# Minibinder variants against putative phage shock protein E

The target was putative phage shock protein E from Pseudomonadota.

Target sequence: MSKLFQILFIGTTLISVTPLYAAAAQSAAGQTTQKSQSIWIDVRTLEEFNTGHLKGAVNIPHDQIAEKIRSISTDKTQQVNLYCHSGRRAESALQALKKLGYTNVVNHGSYQDLRKRFLH

Starting binder sequence: LLHLIFKFIYLMENFSQENILKKLKKIEEKKHHGAKEERKEKIMDYMDMFYDNEIEIKEELKNEKLSKEDREILEIMLEGIKEQIKFIKNLLKQ

This is the structural model for those sequences.
């Protein structure tokens, strides 16, 4: 007999309170989790990329990045993170993107150094 | 210009296709755990060396004050570097 009242009471409480707090928490959490999406680009060759790369990175060889970056992002303020084998190709790619007006491009250098940082 | 020419000659003499293959064969003959990964890392080191020289040569070719003779030298060097990069890329494909 009392279990039916417990089910109804729990259901009412969750419905009444949850939407109001969820909306406020969702807005705040959305702003916190809606940090600017950054893009990771591996500017090594396809052959190098296939031997191992950062999860989620897009492969665009350094000499093709000026041609292909618009297919990845047209927002020139979006953060673009570059890496290669040692950093030299990533620096060349950084300069090419700056010429196209990308204002937030970061050269992270070597894949091996990045791999160590992200894998602990 | 002379610095780039000396660097190119150094790379082509010391890192010829024959010398690269000989060094990679020595890595394979070690037959230890991780020899495959060591081979891949060495191949990528070689590729980066030639890409560095290619980038430097391409930057110098943007200099509009180059003589016709100097431009021809740089273009010949660039072609040789591109051939080495192509060879090294193929080593990763097996």
């Amino acid at each position: 007999m009392s279990k039916l009242f417990q089910i109804l009471f729990i259901g009412t409480t969750l419905i009444s309170v949850t939407p109001l707090y969820a909306a406020a928490a969702q807005s705040a959490a959305g702003q916190t989790t809606q940090k600017s999406q950054s893009i990771w680009i591996d500017v090594r060759t396809l052959e190098e990329f296939n031997t191992g790369h950062l999860k989620g990175a897009v492969n665009i060889p350094h000499d093709q990045i000026a041609e292909k970056i618009r297919s990845i992002s047209t927002d020139k303020t979006q953060q673009v993170n570059l890496y290669c084998h040692s950093g030299r190709r990533a620096e060349s790619a950084l300069q090419a993107l700056k010429k196209l007006g990308y204002t937030n491009v970061v050269n992270h250098g070597s894949y091996q150094d990045l791999r160590k940082r992200f894998l602990h | 210009l002379l610095h780039l020419i000396f660097k190119f000659i150094y790379l082509m003499e010391n890192f010829s296709q024959e010398n690269i293959l000989k060094k990679l064969k020595k890595i394979e003959e070690k037959k230890h755990h991780g020899a495959k990964e060591e081979r891949k890392e060495k191949i990528m080191d070689y590729m980066d060396m030639f890409y560095d020289n290619e980038i430097e040569i391409k930057e110098e070719l943007k200099n509009e004050k180059l003589s016709k003779e100097d431009r021809e030298i740089l273009e010949i060097m660039l072609e040789g570097i591109k051939e080495q990069i192509k060879f090294i890329k193929n080593l990763l494909k097996q």

All structures and binding outcomes described here were computed, and none rests on experimental measurement.

## M44K

This replacement was predicted to be damaging. M44, on binder helix 3, had rested against target E48 and H85, whereas the mutant could not be placed reliably. A positive charge may suit this site poorly despite the nearby glutamate. The starting design remained the baseline.

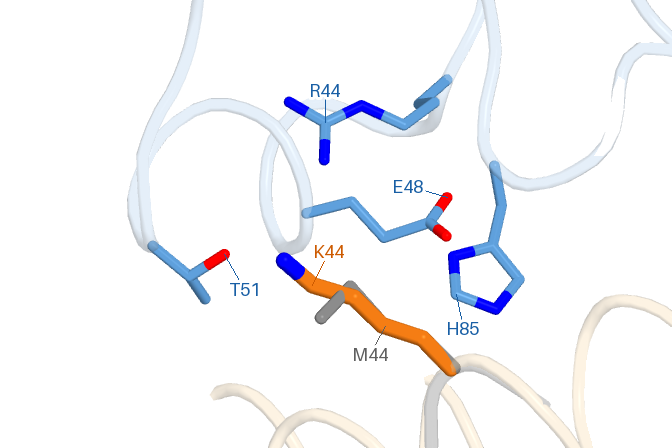
M44K overlaid on the baseline pose, with the old side chain in gray, the new one in orange and target R44, E48, T51 and H85 in blue. These views use one predicted model apiece and draw its polar contacts as dashes; some don't hold up in repeat predictions, and the text doesn't count them.

## K93Q

The modelled interaction got weaker with K93Q. The lysine, on binder helix 4, had lain against target E47, and the mutant's position was uncertain. Although no salt bridge had been evident, a positive charge near that glutamate may have been useful. K93 was kept.

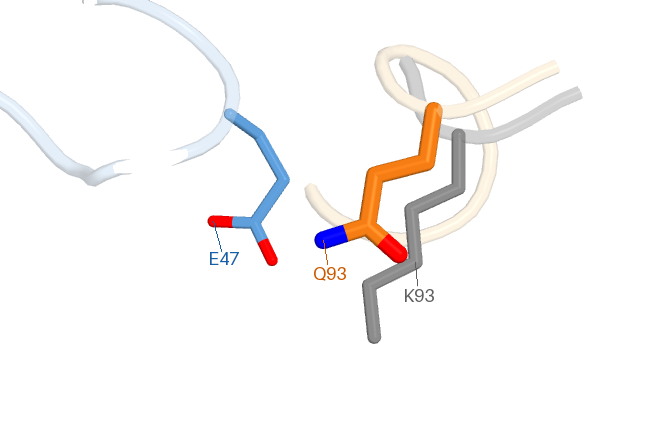
K93Q superimposed on the baseline pose beside target E47.

## K40I

K40I was predicted to be highly advantageous. On binder helix 3, lysine had only grazed target T51, whereas isoleucine packed against it, plausibly because a branched hydrocarbon suits threonine's methyl group. Binder M44 also gained contact with T51, and binder D48 added a hydrogen bond to the backbone of target S86. This mutant became the baseline.

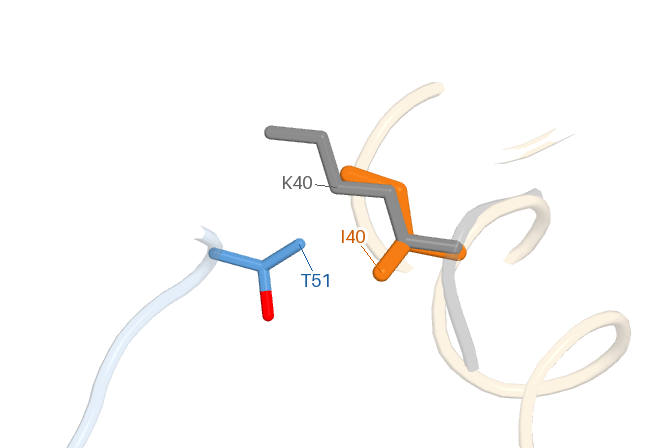
K40I shown with target T51.

## I55Y

Tyrosine at position 55 was expected to hurt considerably. I55, on binder helix 3, had sat against R89 and S92 of a target helix. No dependable arrangement emerged for the mutant, perhaps because the aromatic ring was too bulky there. The baseline stood.

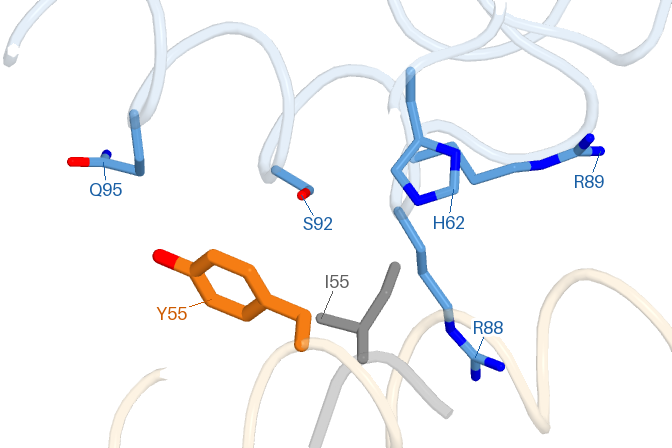
I55Y with target H62, R88, R89, S92 and Q95.

## Y51L

With Y51L, the modelled interaction became much weaker, and the replacement was dropped. The tyrosine on binder helix 3 had contacted target T45, H62 and R89. Leucine's contacts could not be established, but it probably lacked the reach and flat surface to span those residues.

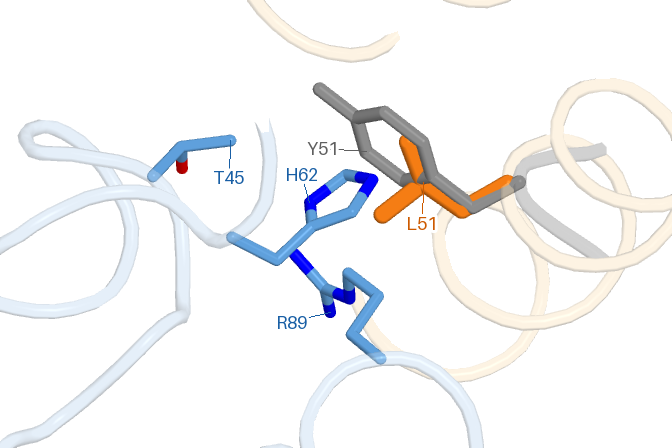
Y51L laid onto the baseline pose with target T45, H62 and R89.

## Y51R

Arginine at the same position was predicted to be severely damaging. Tyrosine's packing gave way to an uncertain complex. Arginine has length but no aromatic ring, and its charge may have been repelled by target R89. Y51 stayed.

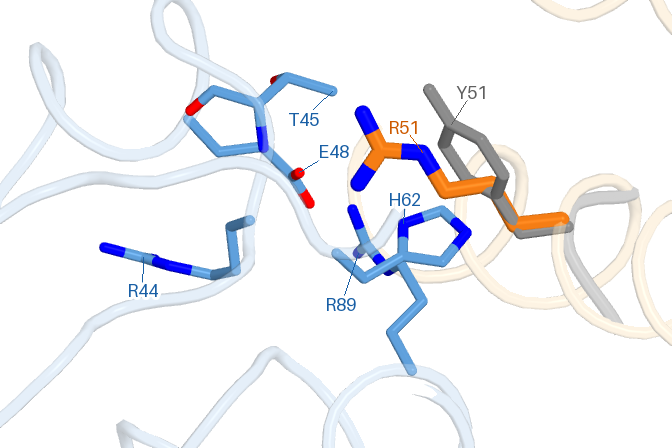
Y51R overlaid on the baseline pose with target R44, T45, E48, H62 and R89.

## I55N

I55N was expected to hurt badly and was not adopted. The mutant had no well-defined placement. Asparagine is compact and polar, so it presumably could not reproduce isoleucine's nonpolar contact with target R89 and S92. Excess bulk alone thus seemed insufficient to explain this position's sensitivity.

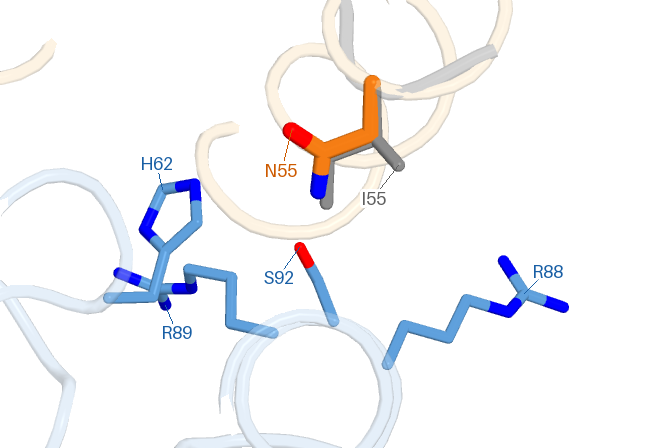
I55N superimposed on the baseline pose with target H62, R88, R89 and S92.

## D48T

This replacement greatly weakened the modelled interaction. D48, on binder helix 3, had touched target H85, hydrogen-bonded to the side chain and backbone of target S86, and formed a salt bridge with target R89. The mutant could not be positioned with confidence, and neutral threonine was unlikely to sustain that network. D48 was retained.

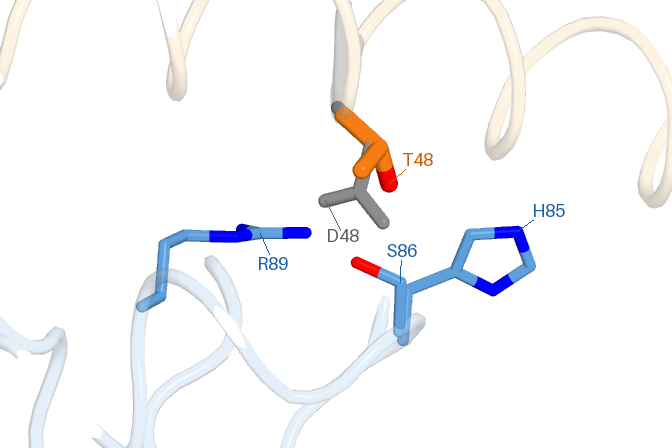
D48T laid onto the baseline pose with target H85, S86 and R89.

## I55H

Histidine was predicted to be very damaging at position 55, leaving the baseline unchanged. No trustworthy contacts replaced those with target R89 and S92. Together with tyrosine and asparagine, it suggested a preference for an aliphatic side chain over polar or aromatic ones.

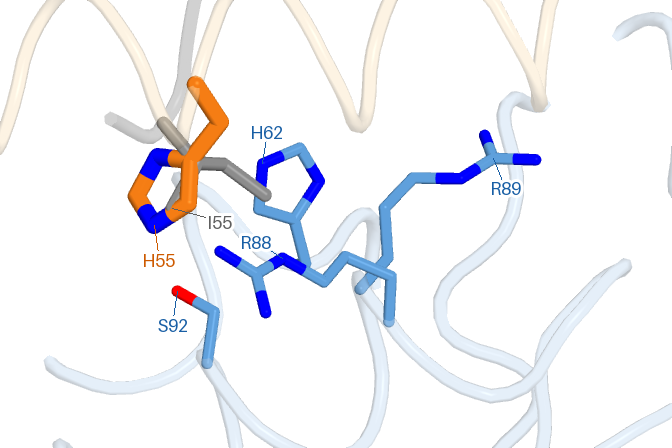
I55H with target H62, R88, R89 and S92.

## D52Q

The modelled interaction weakened sharply with D52Q. The aspartate on binder helix 3 had packed against target R88 and formed a salt bridge with it. The mutant's binding mode was unresolved, possibly because a neutral amide cannot supply that charge pairing. Aspartate was kept.

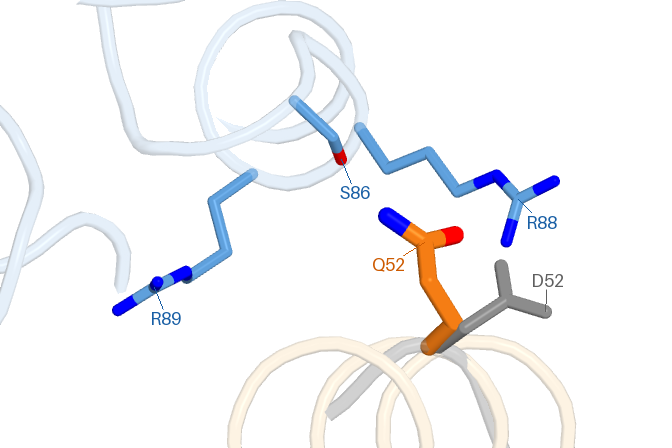
D52Q overlaid on the baseline pose with target S86, R88 and R89.

## K36E

K36E was predicted to be tolerated, with essentially no change. Neither side chain at this position on binder helix 3 made persistent contact with the target, which probably explained why reversing the charge mattered so little. It was not carried forward.

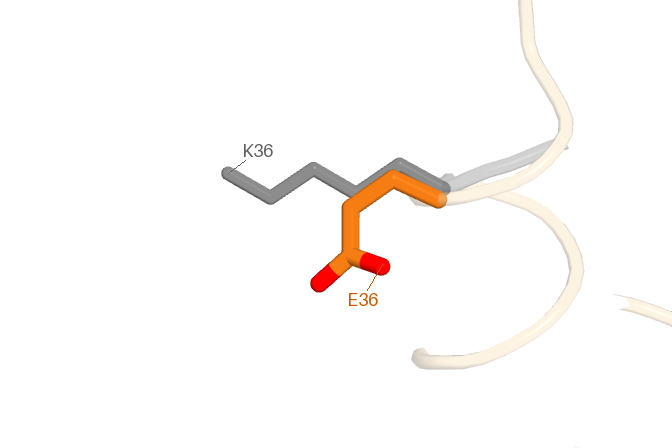
K36E, with no target residue near enough to be drawn.

## E41K

This charge reversal was expected to hurt substantially and was set aside. E41, on binder helix 3, had hydrogen-bonded to target Q112, while the mutant lacked a reliable orientation. Lysine cannot accept a hydrogen bond as glutamate does, which may account for the loss.

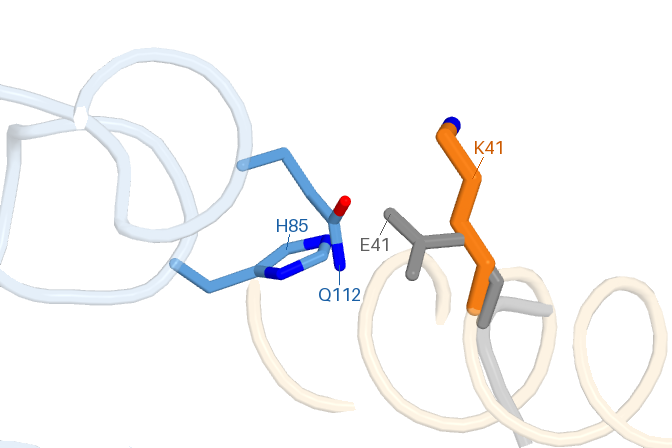
E41K with target H85 and Q112.

## L92N

L92N made the modelled interaction far weaker. Leucine on binder helix 4 had leaned on target E47 and E48, and the mutant's contacts were indeterminate. The shorter, polar asparagine probably covered the hydrocarbon portions of those glutamates less well. L92 remained.

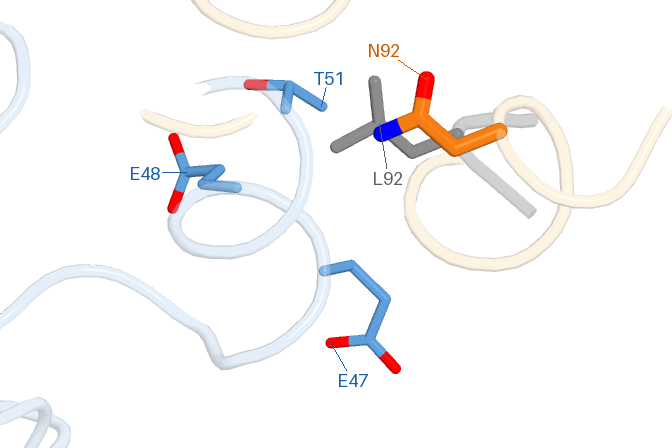
L92N superimposed on the baseline pose with target E47, E48 and T51.

## K89R

K89R, on binder helix 4, was expected to help. Lysine had packed against target T45 and E47, and arginine preserved both contacts while adding a salt bridge to E47. Its broader, farther-reaching guanidinium group likely met the carboxylate more easily. The baseline became K40I/K89R.

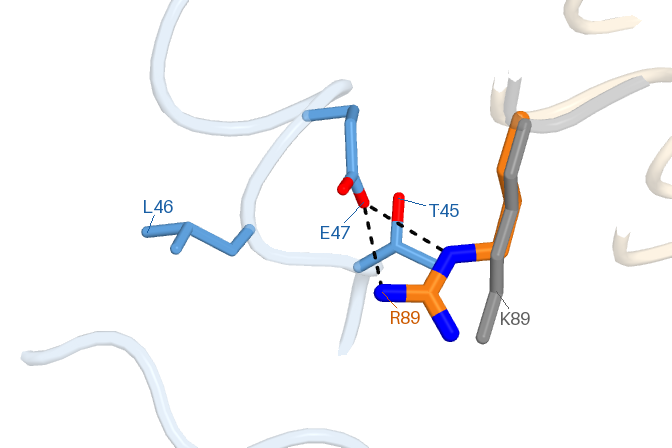
Binder replacement K89R with target T45, L46 and E47.

## D52W

Tryptophan at position 52 was predicted to be highly damaging and was discarded. No credible geometry replaced aspartate's pairing with target R88. An indole ring can stack on arginine, but this result, like D52Q, suggested that the site depended on a small, negatively charged residue.

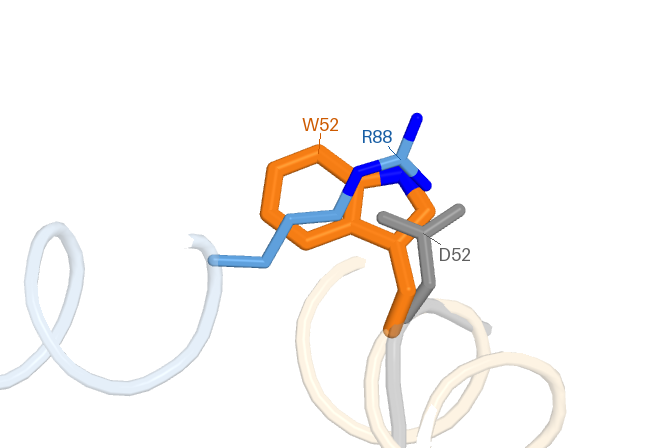
D52W laid onto the baseline pose beside target R88.

## E56D

The modelled interaction got stronger with E56D. Glutamate on binder helix 3 had made no lasting target contact, whereas aspartate formed a salt bridge with target R88, alongside binder D52. The shorter, less flexible side chain may have held its charge in a better position. The baseline became K40I/E56D/K89R.

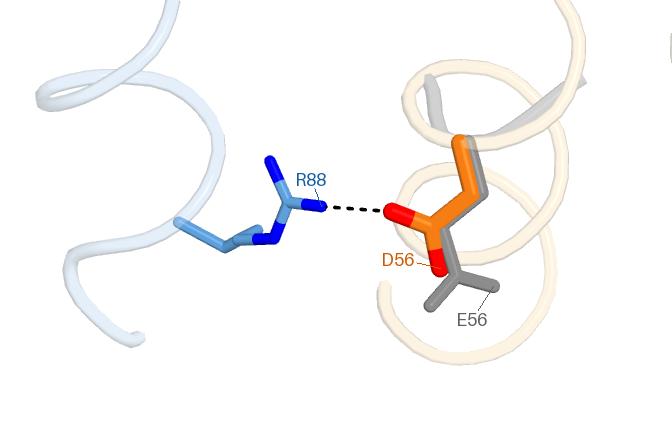
E56D shown with target R88.

## M44Q

M44Q was predicted to be tolerated, performing about as well as the baseline. Glutamine kept methionine's contacts with target E48 and H85, lost the one with T51 and gained a hydrogen bond to target R44. These changes may have offset each other, and the nearby arginine offered a possible reason for lysine's earlier predicted penalty. Binder M44 was retained.

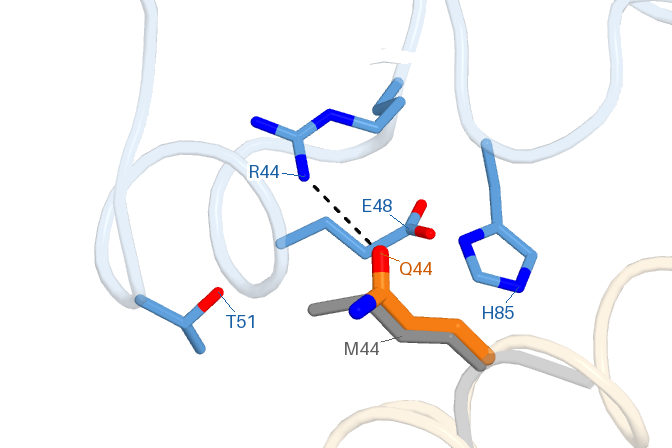
M44Q with target R44, E48, T51 and H85.

## K40I/E56D/K89R

The best design overall carried K40I/E56D/K89R. Its interface was predicted with confidence, and its modelled interaction was much stronger than that of the starting binder.

Final binder sequence: LLHLIFKFIYLMENFSQENILKKLKKIEEKKHHGAKEERIEKIMDYMDMFYDNEIDIKEELKNEKLSKEDREILEIMLEGIKEQIKFIRNLLKQ

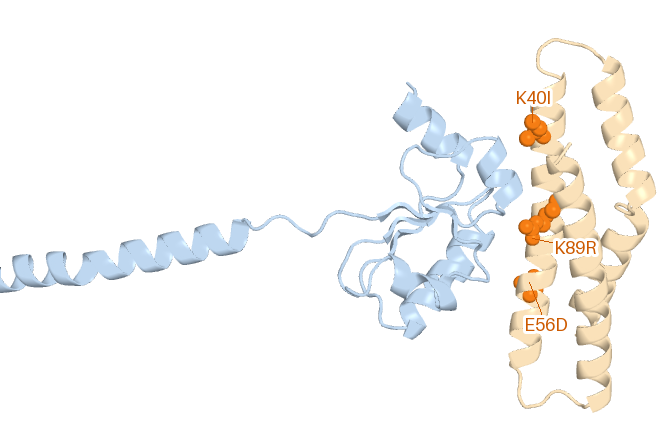
The whole final complex, with the target in pale blue, the binder in pale orange and the side chains from K40I/E56D/K89R as orange spheres.

The predictions favored a binder whose helix 3 presented short acidic side chains to the target's arginines: D48 toward target R89 and the neighbouring H85 and S86, and D52 and D56 toward target R88. Packing on that helix was best served by aromatic Y51 against target T45, H62 and R89, aliphatic I55 against target R88, R89 and S92, and nonpolar I40 against target T51. Binder position 41 appeared to need a hydrogen-bond acceptor for target Q112, and position 44 a flexible, uncharged residue such as methionine or glutamine. On binder helix 4, the predictions favored positive R89 and K93 around target E47, with nonpolar L92 against target E47 and E48.

The binder replacements to avoid, according to the same predictions, were those that removed the negative charge at 48 or 52, put lysine at 40, 41 or 44, took the ring from 51, introduced polar or aromatic side chains at 55, or placed a neutral amide at 92 or 93.